# Nanobody design review: DUF4325 domain-containing protein

The target is a DUF4325 domain-containing protein.

Target sequence: MSKLKYDFAKEFTDTPGPRYKKLGSFSGEEFREILRDLLKRYEKIEIDGSGIRSSFSPSFLSEAFSPLCQEMGEEYFFDRVSLISSKNPKLKEKFEFYSKNLQ

Starting nanobody, numbered sequentially along the chain: QVQLVESGGGLVQSGDSLRLSCTASGRDFESYVMGWYRQAPGKRRELVADIFISGDTVYADSVKGRFTISRDNTKDTVYLQMNSLKPEDTAVYYCNAVLLRAKLSYWGKGTQVTVSS

Here is the predicted structure of the unmutated complex.
Amino acid sequence: MSKLKYDFAKEFTDTPGPRYKKLGSFSGEEFREILRDLLKRYEKIEIDGSGIRSSFSPSFLSEAFSPLCQEMGEEYFFDRVSLISSKNPKLKEKFEFYSKNLQ
Amino acid sequence: QVQLVESGGGLVQSGDSLRLSCTASGRDFESYVMGWYRQAPGKRRELVADIFISGDTVYADSVKGRFTISRDNTKDTVYLQMNSLKPEDTAVYYCNAVLLRAKLSYWGKGTQVTVSS
Repeated sequence: MSKLKYDFAKEFTDTPGPRYKKLGSFSGEEFREILRDLLKRYEKIEIDGSGIRSSFSPSFLSEAFSPLCQEMGEEYFFDRVSLISSKNPKLKEKFEFYSKNLQ
Repeated sequence: QVQLVESGGGLVQSGDSLRLSCTASGRDFESYVMGWYRQAPGKRRELVADIFISGDTVYADSVKGRFTISRDNTKDTVYLQMNSLKPEDTAVYYCNAVLLRAKLSYWGKGTQVTVSS
């Protein structure tokens, strides 16, 4: 199967939203649903967060990634999914922390 | 609702090129992930190529280097340039449009491509 480079800002939003869909648009919950569909199509997904105008909140990261990380197991999940930013080098570390978290 | 109409299929010889077109009707073409899939008799429908809103593309390994997907948002059209065609490329080719946020997926009726040796 193939690898997708996913431009988060252009494909989803440049302003990541709250935790749940009921709290507002472009939520972590909504993105989790999109990511689940992408994982059915592509073997590896590199999410490029460089284009956002705001930041990824802990609640967004936890809701978007933690349930899938628990379902798939950490090793397999991180082999298939990454979140990076050329403008925020710390984003990869935050992604990994909140995917394993605990929230 | 979106309707997709494919064209450009036909019978060609091994080594030939073909260009498929798929024109979408409806609104917001620029918001869709567009793709080409193919299905040979007795086989499952398989991804050929996708093109995302950003212009990023994904190709099946079997077509990399030979096929190119592109889109023209001013004409609501996605293209598949197929070079160096092989008999193994013989299939019905389907256009696909996906609006991921709304979980909506649309399919064309397909266009036949037949590559003789």

All structures here are predicted, and each effect comes from comparing modelled interfaces, with nothing measured.

## 1. Ile53→Pro

The Ile53→Pro mutant is predicted to have lower affinity than the starting design, which remains the template. In the binder's CDR2, Ile53 rests against target Glu11 and hydrogen-bonds to it through the backbone. Proline, which has no backbone NH to donate, loses that bond and only grazes Glu11, a likely cause of the decline. Binder Asp56 also ends up near the like charge of Glu11, and contacts with target Asp7 and Phe12 slip, although packing on target Tyr42 increases.

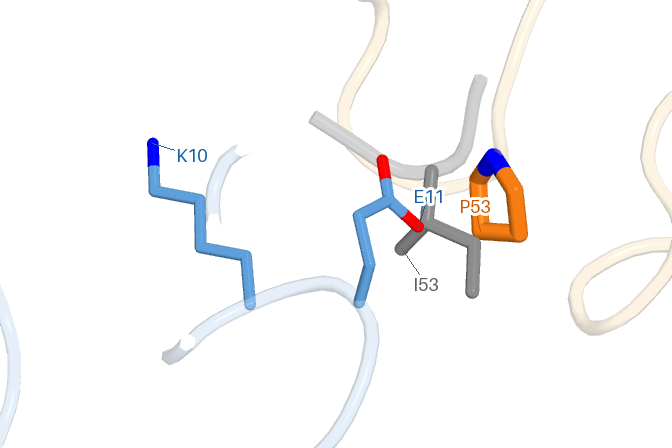
Ile53→Pro beside target Lys10 and Glu11, with the old side chain gray, the new one orange and target residues blue. In every panel, a dashed line is a polar contact in that particular model; only those that persist from model to model count as bonds in the text.

## 2. Asp56→Leu

The binder receives Asp56→Leu, and the predicted outcome is a steep decline in binding. Asp56, in CDR2, only brushes target Lys5 and Asp7. The mutant cannot be placed reliably on the target, so its contacts are unknown. A hydrophobic side chain may be poorly suited to these charged neighbours. The template keeps Asp56.

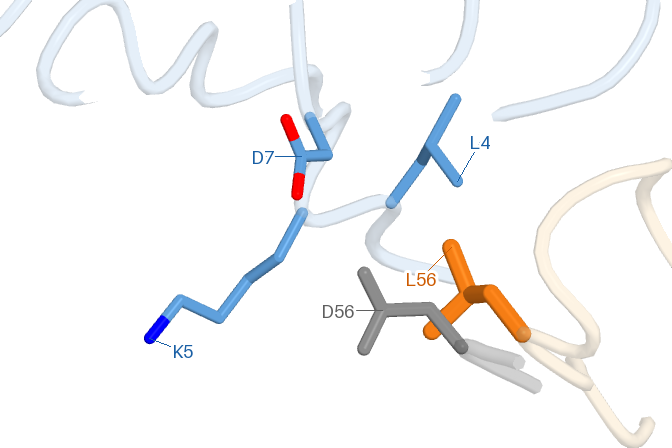
Asp56→Leu with target Leu4, Lys5 and Asp7.

## 3. Ile53→Val and Arg101→Tyr

Predicted binding after Ile53→Val and Arg101→Tyr is far worse than that of the template, and neither is kept. Valine shortens the side chain that lies against target Glu11. In CDR3, Arg101 packs against target Phe12 and Phe26 and forms a salt bridge with target Glu30; tyrosine could offer packing, but no positive charge. No dependable bound structure emerges, and the loss cannot be assigned to either replacement.

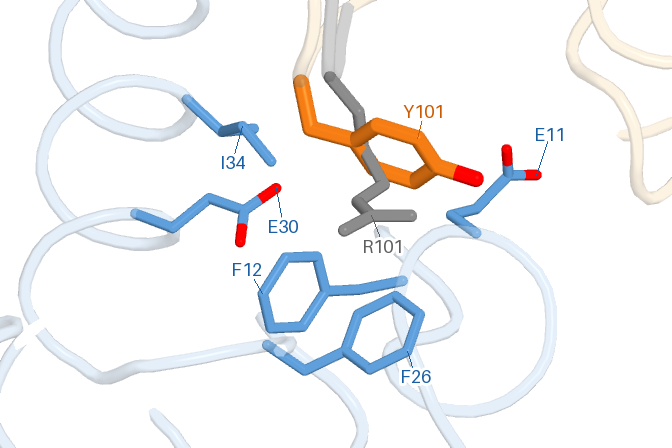
Arg101→Tyr with target Glu11, Phe12, Phe26, Glu30 and Ile34.

## 4. Val58→Ile and Lys103→Arg

Together, Val58→Ile and Lys103→Arg are expected to leave the binder holding the target much less tightly. Val58 in CDR2 sits against target Leu4 and Tyr42, while Lys103 in CDR3 forms a salt bridge with target Glu33. Both replacements preserve chemical character and add bulk, yet the mutant's position on the target becomes uncertain. One of these sites may be sensitive to shape, but the pair does not show which. The template stands.

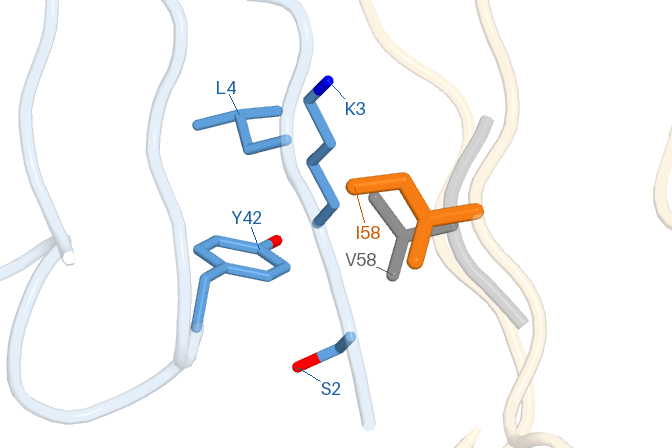
Val58→Ile with target Ser2, Lys3, Leu4 and Tyr42.

## 5. Phe52→Leu and Asp56→Glu

Within the binder, Phe52→Leu with Asp56→Glu leaves predicted affinity about the same. Phe52 in CDR2 lies against target Leu4, Tyr6, Glu11, Leu38 and Tyr42. The smaller leucine retains only Leu4 and Glu11, and binder Ser54 loses its contact with target Asp7. In return, the longer Glu56 reaches target Lys5, and binder Leu47 and Asp50 settle against Tyr42. These gains and losses may cancel. The template is unchanged.

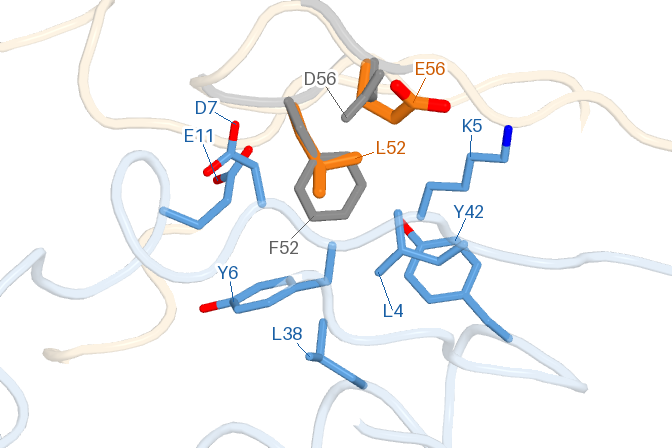
Phe52→Leu and Asp56→Glu with target Leu4, Lys5, Tyr6, Asp7, Glu11, Leu38 and Tyr42.

## 6. Val33→Asn and Val98→Tyr

Compared with the template, the binder carrying Val33→Asn and Val98→Tyr shows a large predicted loss of affinity. Val33 in CDR1 just reaches target Glu11, and Val98 in CDR3 just reaches target Arg41. The mutant yields no trustworthy complex, and such light contacts do little to explain why. Added polarity at 33 or bulk at 98 might disturb the binding surface. Both valines stay.

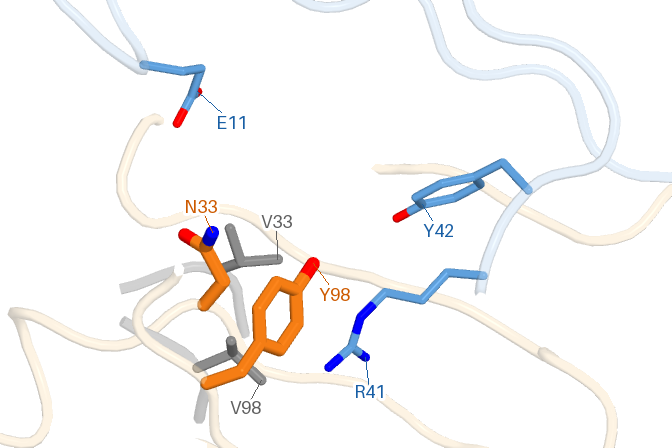
Val98→Tyr and Val33→Asn with target Glu11, Arg41 and Tyr42.

## 7. Phe52→Asp

Phe52→Asp is a strongly affinity-reducing replacement in the prediction, and is not carried forward. It puts a short, charged group where the ring met target Leu4, Tyr6, Leu38 and Tyr42, and next to acidic target Glu11. No reliable binding mode remains. Since leucine is tolerated in mutant 5, the site probably needs hydrophobic character more than an aromatic ring as such.

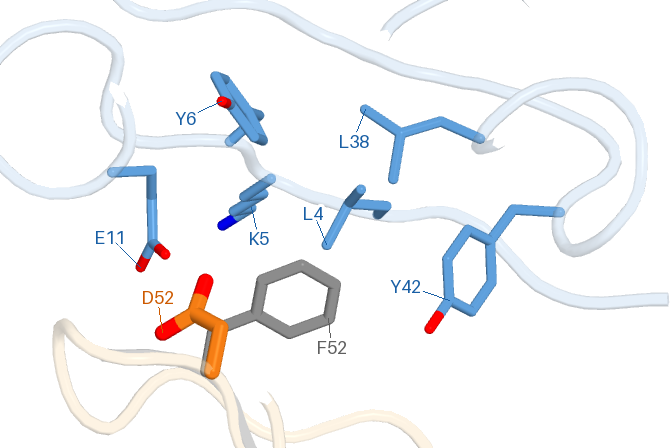
Phe52→Asp, laid onto the earlier design's pose, with target Leu4, Lys5, Tyr6, Glu11, Leu38 and Tyr42.

## 8. Val33→His

With Val33→His, the modelled outcome is a sharp fall in binding. Valine makes only a glancing contact with target Glu11, yet with histidine the binder finds no convincing position. This lone replacement shows that position 33 matters by itself. Histidine, like the asparagine of mutant 6, is larger and more polar than valine, so a compact nonpolar residue may be needed to support the neighbouring loops. Val33 is retained.

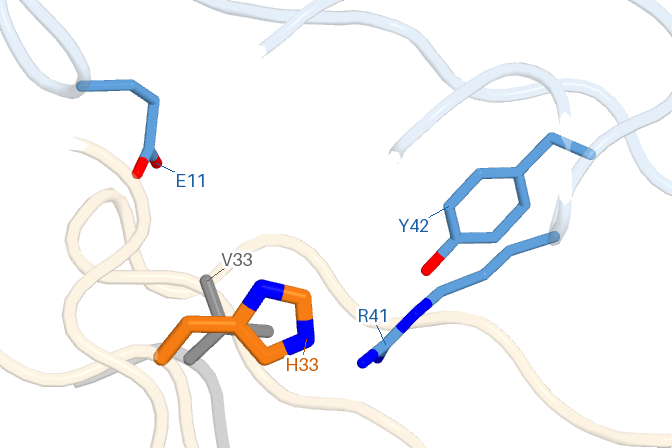
Val33→His with target Glu11, Arg41 and Tyr42.

## 9. Leu99→Asn and Ser105→Asn

After Leu99→Asn and Ser105→Asn, predicted binding is better than that of the template. Neither CDR3 position touches the target consistently, before or after. The visible gain is next door, where binder Leu100 adds target Leu38 to its existing contact with target Ile34. The asparagines may act indirectly through the shape of the loop, though their separate contributions are unknown. This mutant becomes the template.

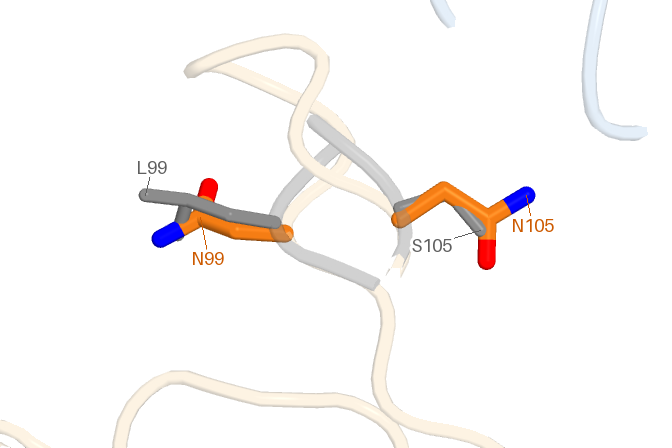
Leu99→Asn and Ser105→Asn, with no target residue close enough to be drawn.

## 10. Phe52→Trp and Asp56→Ser

Phe52→Trp and Asp56→Ser are expected to leave the binder attached about as tightly as the template. Tryptophan covers the same target residues as phenylalanine and adds a hydrogen bond to target Tyr42. Ser56 turns a marginal contact into a hydrogen bond with the backbone of target Lys5. The site evidently has room for a larger ring, but the new bonds bring no net predicted gain, and the pair is not adopted.

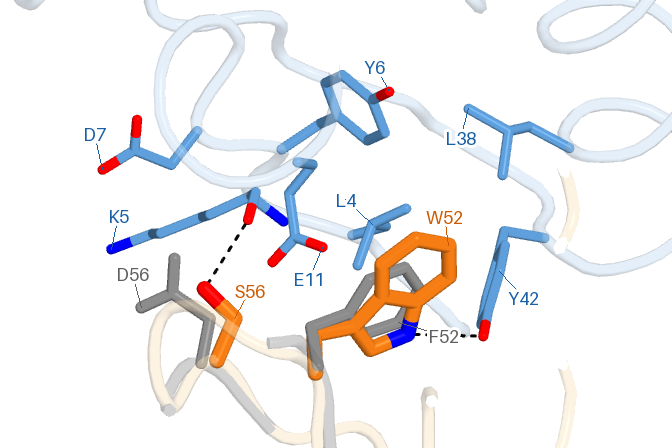
Phe52→Trp and Asp56→Ser with target Leu4, Lys5, Tyr6, Asp7, Glu11, Leu38 and Tyr42.

## 11. Tyr59→Glu and Arg101→Val

Introducing Tyr59→Glu and Arg101→Val greatly decreases the binder's computed affinity. Tyr59 in CDR2 has no lasting target contact, and glutamate only skims target Ser2. Val101 still meets target Phe12 but loses Phe26 and the salt bridge with Glu30. Elsewhere, target Arg41 loses its hydrogen bond with binder Tyr37 and its salt bridge with binder Asp50. The lost contacts suggest Val101 as a cause, although Glu59 may contribute. Neither is kept.

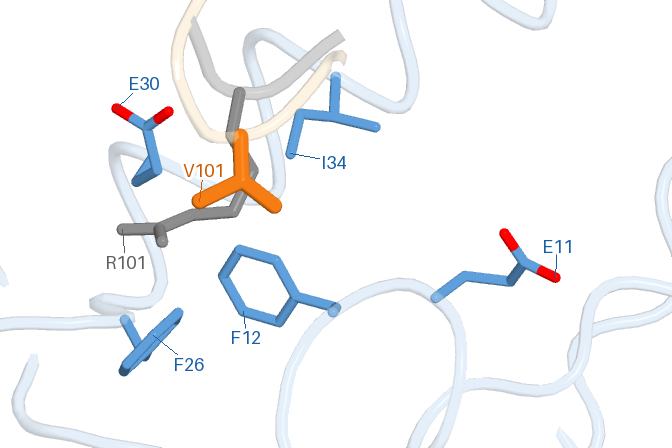
Arg101→Val with target Glu11, Phe12, Phe26, Glu30 and Ile34.

## 12. Asp50→Glu and Arg101→Lys

Relative to the template, the binder with Asp50→Glu and Arg101→Lys shows a major loss of predicted affinity. Asp50 in CDR2 pairs with the charge of target Arg41, and both hydrogen-bonds to and rests against target Tyr42. Glutamate would push that carboxylate further out, while lysine lacks the flat guanidinium group that suits target Phe12 and Phe26. Both charges are preserved, yet the complex is no longer modelled with confidence, suggesting that geometry matters at one or both sites. The template stays.

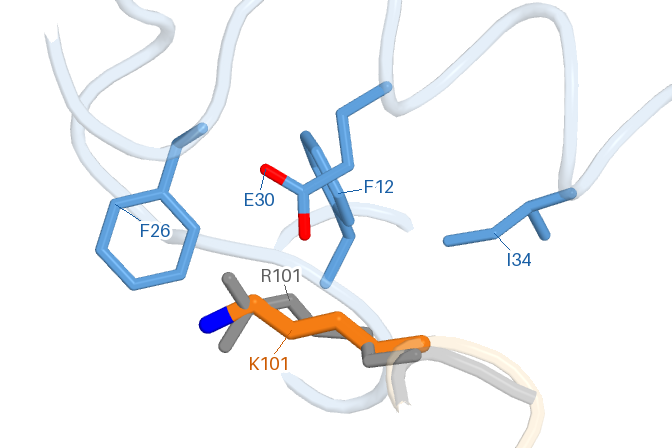
Arg101→Lys with target Phe12, Phe26, Glu30 and Ile34.

## 13. Arg101→Gly

The Arg101→Gly mutant is predicted to have much lower affinity and is set aside. Glycine removes the side chain that joins target Phe12, Phe26 and Glu30, and may also loosen CDR3. No credible bound arrangement is found. This mutant isolates position 101 and agrees with the paired tyrosine, valine and lysine mutants: arginine's combination of reach, flat surface and charge appears hard to replace.

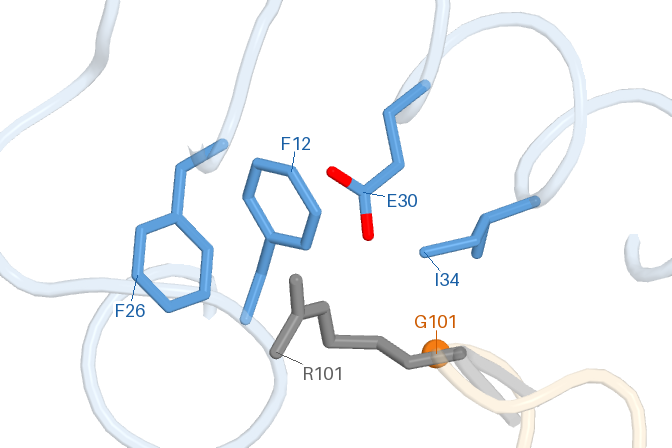
Arg101→Gly with target Phe12, Phe26, Glu30 and Ile34.

## 14. Asp56→Ser

Asp56→Ser is made alone, and the predicted outcome is an improvement in binding. Where aspartate hardly engages target Lys5 and Asp7, serine hydrogen-bonds to the Lys5 backbone. Its small hydroxyl seems to suit this target strand, offering a bond that leucine cannot while removing a negative charge near Asp7. Mutant 10 has the same replacement on the same template without a gain, which implies that Trp52 offsets the benefit. Ser56 joins the template.

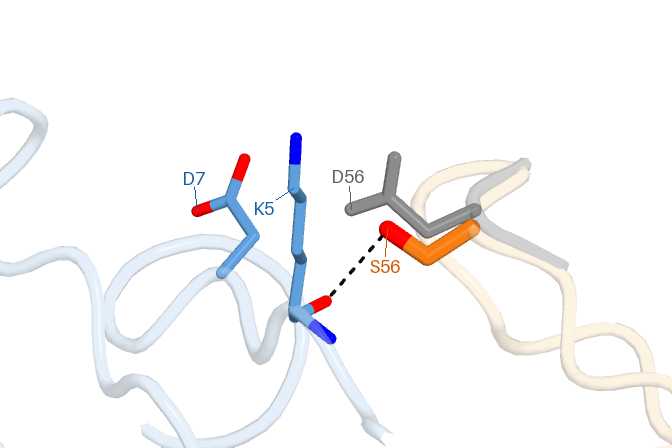
Asp56→Ser with target Lys5 and Asp7.

## 15. Leu100→Phe

Modelled binding after Leu100→Phe is better than that of the template. Leucine in CDR3 contacts target Ile34 and Leu38; phenylalanine keeps these and extends along the helix to Asp37 and Arg41. Binder Asn96 also gains a hydrogen bond to Arg41, and framework Leu47 comes to rest against target Tyr42. The broader ring probably covers this helical face more fully. Phe100 is carried forward.

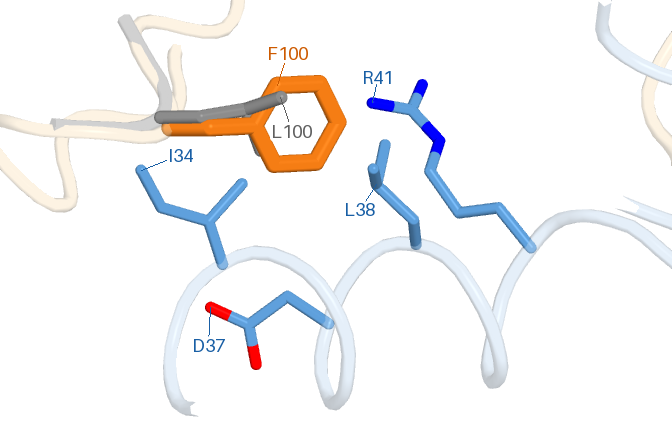
Leu100→Phe with target Ile34, Asp37, Leu38 and Arg41.

## 16. Thr57→Glu and Ala102→Leu

Thr57→Glu and Ala102→Leu are predicted to leave the binder gripping the target about as tightly as before. Neither position 57 in CDR2 nor position 102 in CDR3 makes a persistent target contact with the old or new side chain, which is consistent with the neutral result. The template is unchanged.

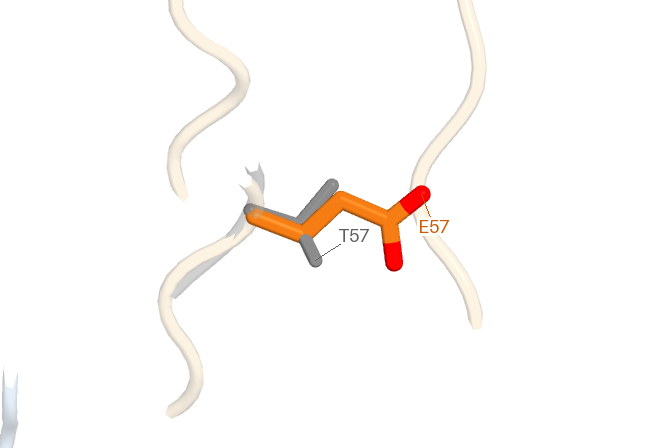
Thr57→Glu, with no target residue close enough to be drawn.

## The resulting design

The best design is mutant 15, carrying Asp56→Ser, Leu99→Asn, Leu100→Phe and Ser105→Asn. Its interface is modelled confidently, and its predicted binding is far better than that of the starting nanobody.

Final sequence: QVQLVESGGGLVQSGDSLRLSCTASGRDFESYVMGWYRQAPGKRRELVADIFISGSTVYADSVKGRFTISRDNTKDTVYLQMNSLKPEDTAVYYCNAVNFRAKLNYWGKGTQVTVSS

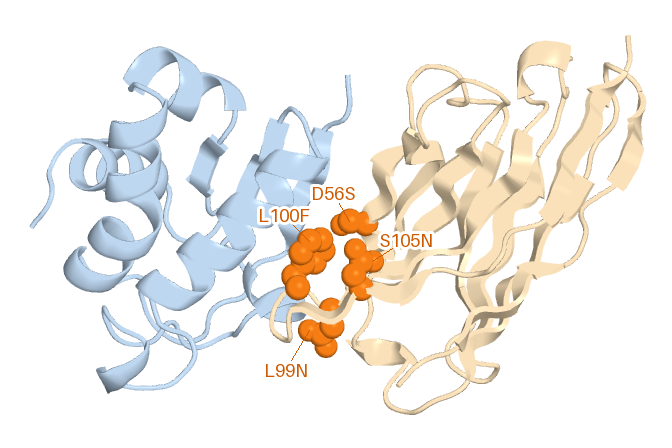
The whole final complex, with the target pale blue, the binder pale orange and side chains that differ from the start as orange spheres.

## What the target wants from a binder

The predictions favor hydrophobic side chains over the target's nonpolar surface: phenylalanine at binder position 52 against Leu4, Tyr6, Leu38 and Tyr42, Val58 beside it, and phenylalanine at 100 along the helix from Ile34 to Arg41.

Around these they favor well-placed polar groups. Binder Arg101 spans target Phe12, Phe26 and Glu30, and binder Lys103 pairs with target Glu33. Binder Asp50, Tyr37 and Asn96 hold target Arg41, while binder Ile53 and Ser54 hydrogen-bond to target Glu11. A small hydroxyl at binder position 56 suits the backbone of target Lys5. The asparagines at 99 and 105 are favored as a pair, despite making no steady contact.

The predictions argue against replacing binder Arg101, and against aspartate at 52, proline at 53, leucine at 56 or a larger polar residue at 33. Even conservative replacements at 50, 58 and 103 deserve caution, though these are tested only in pairs.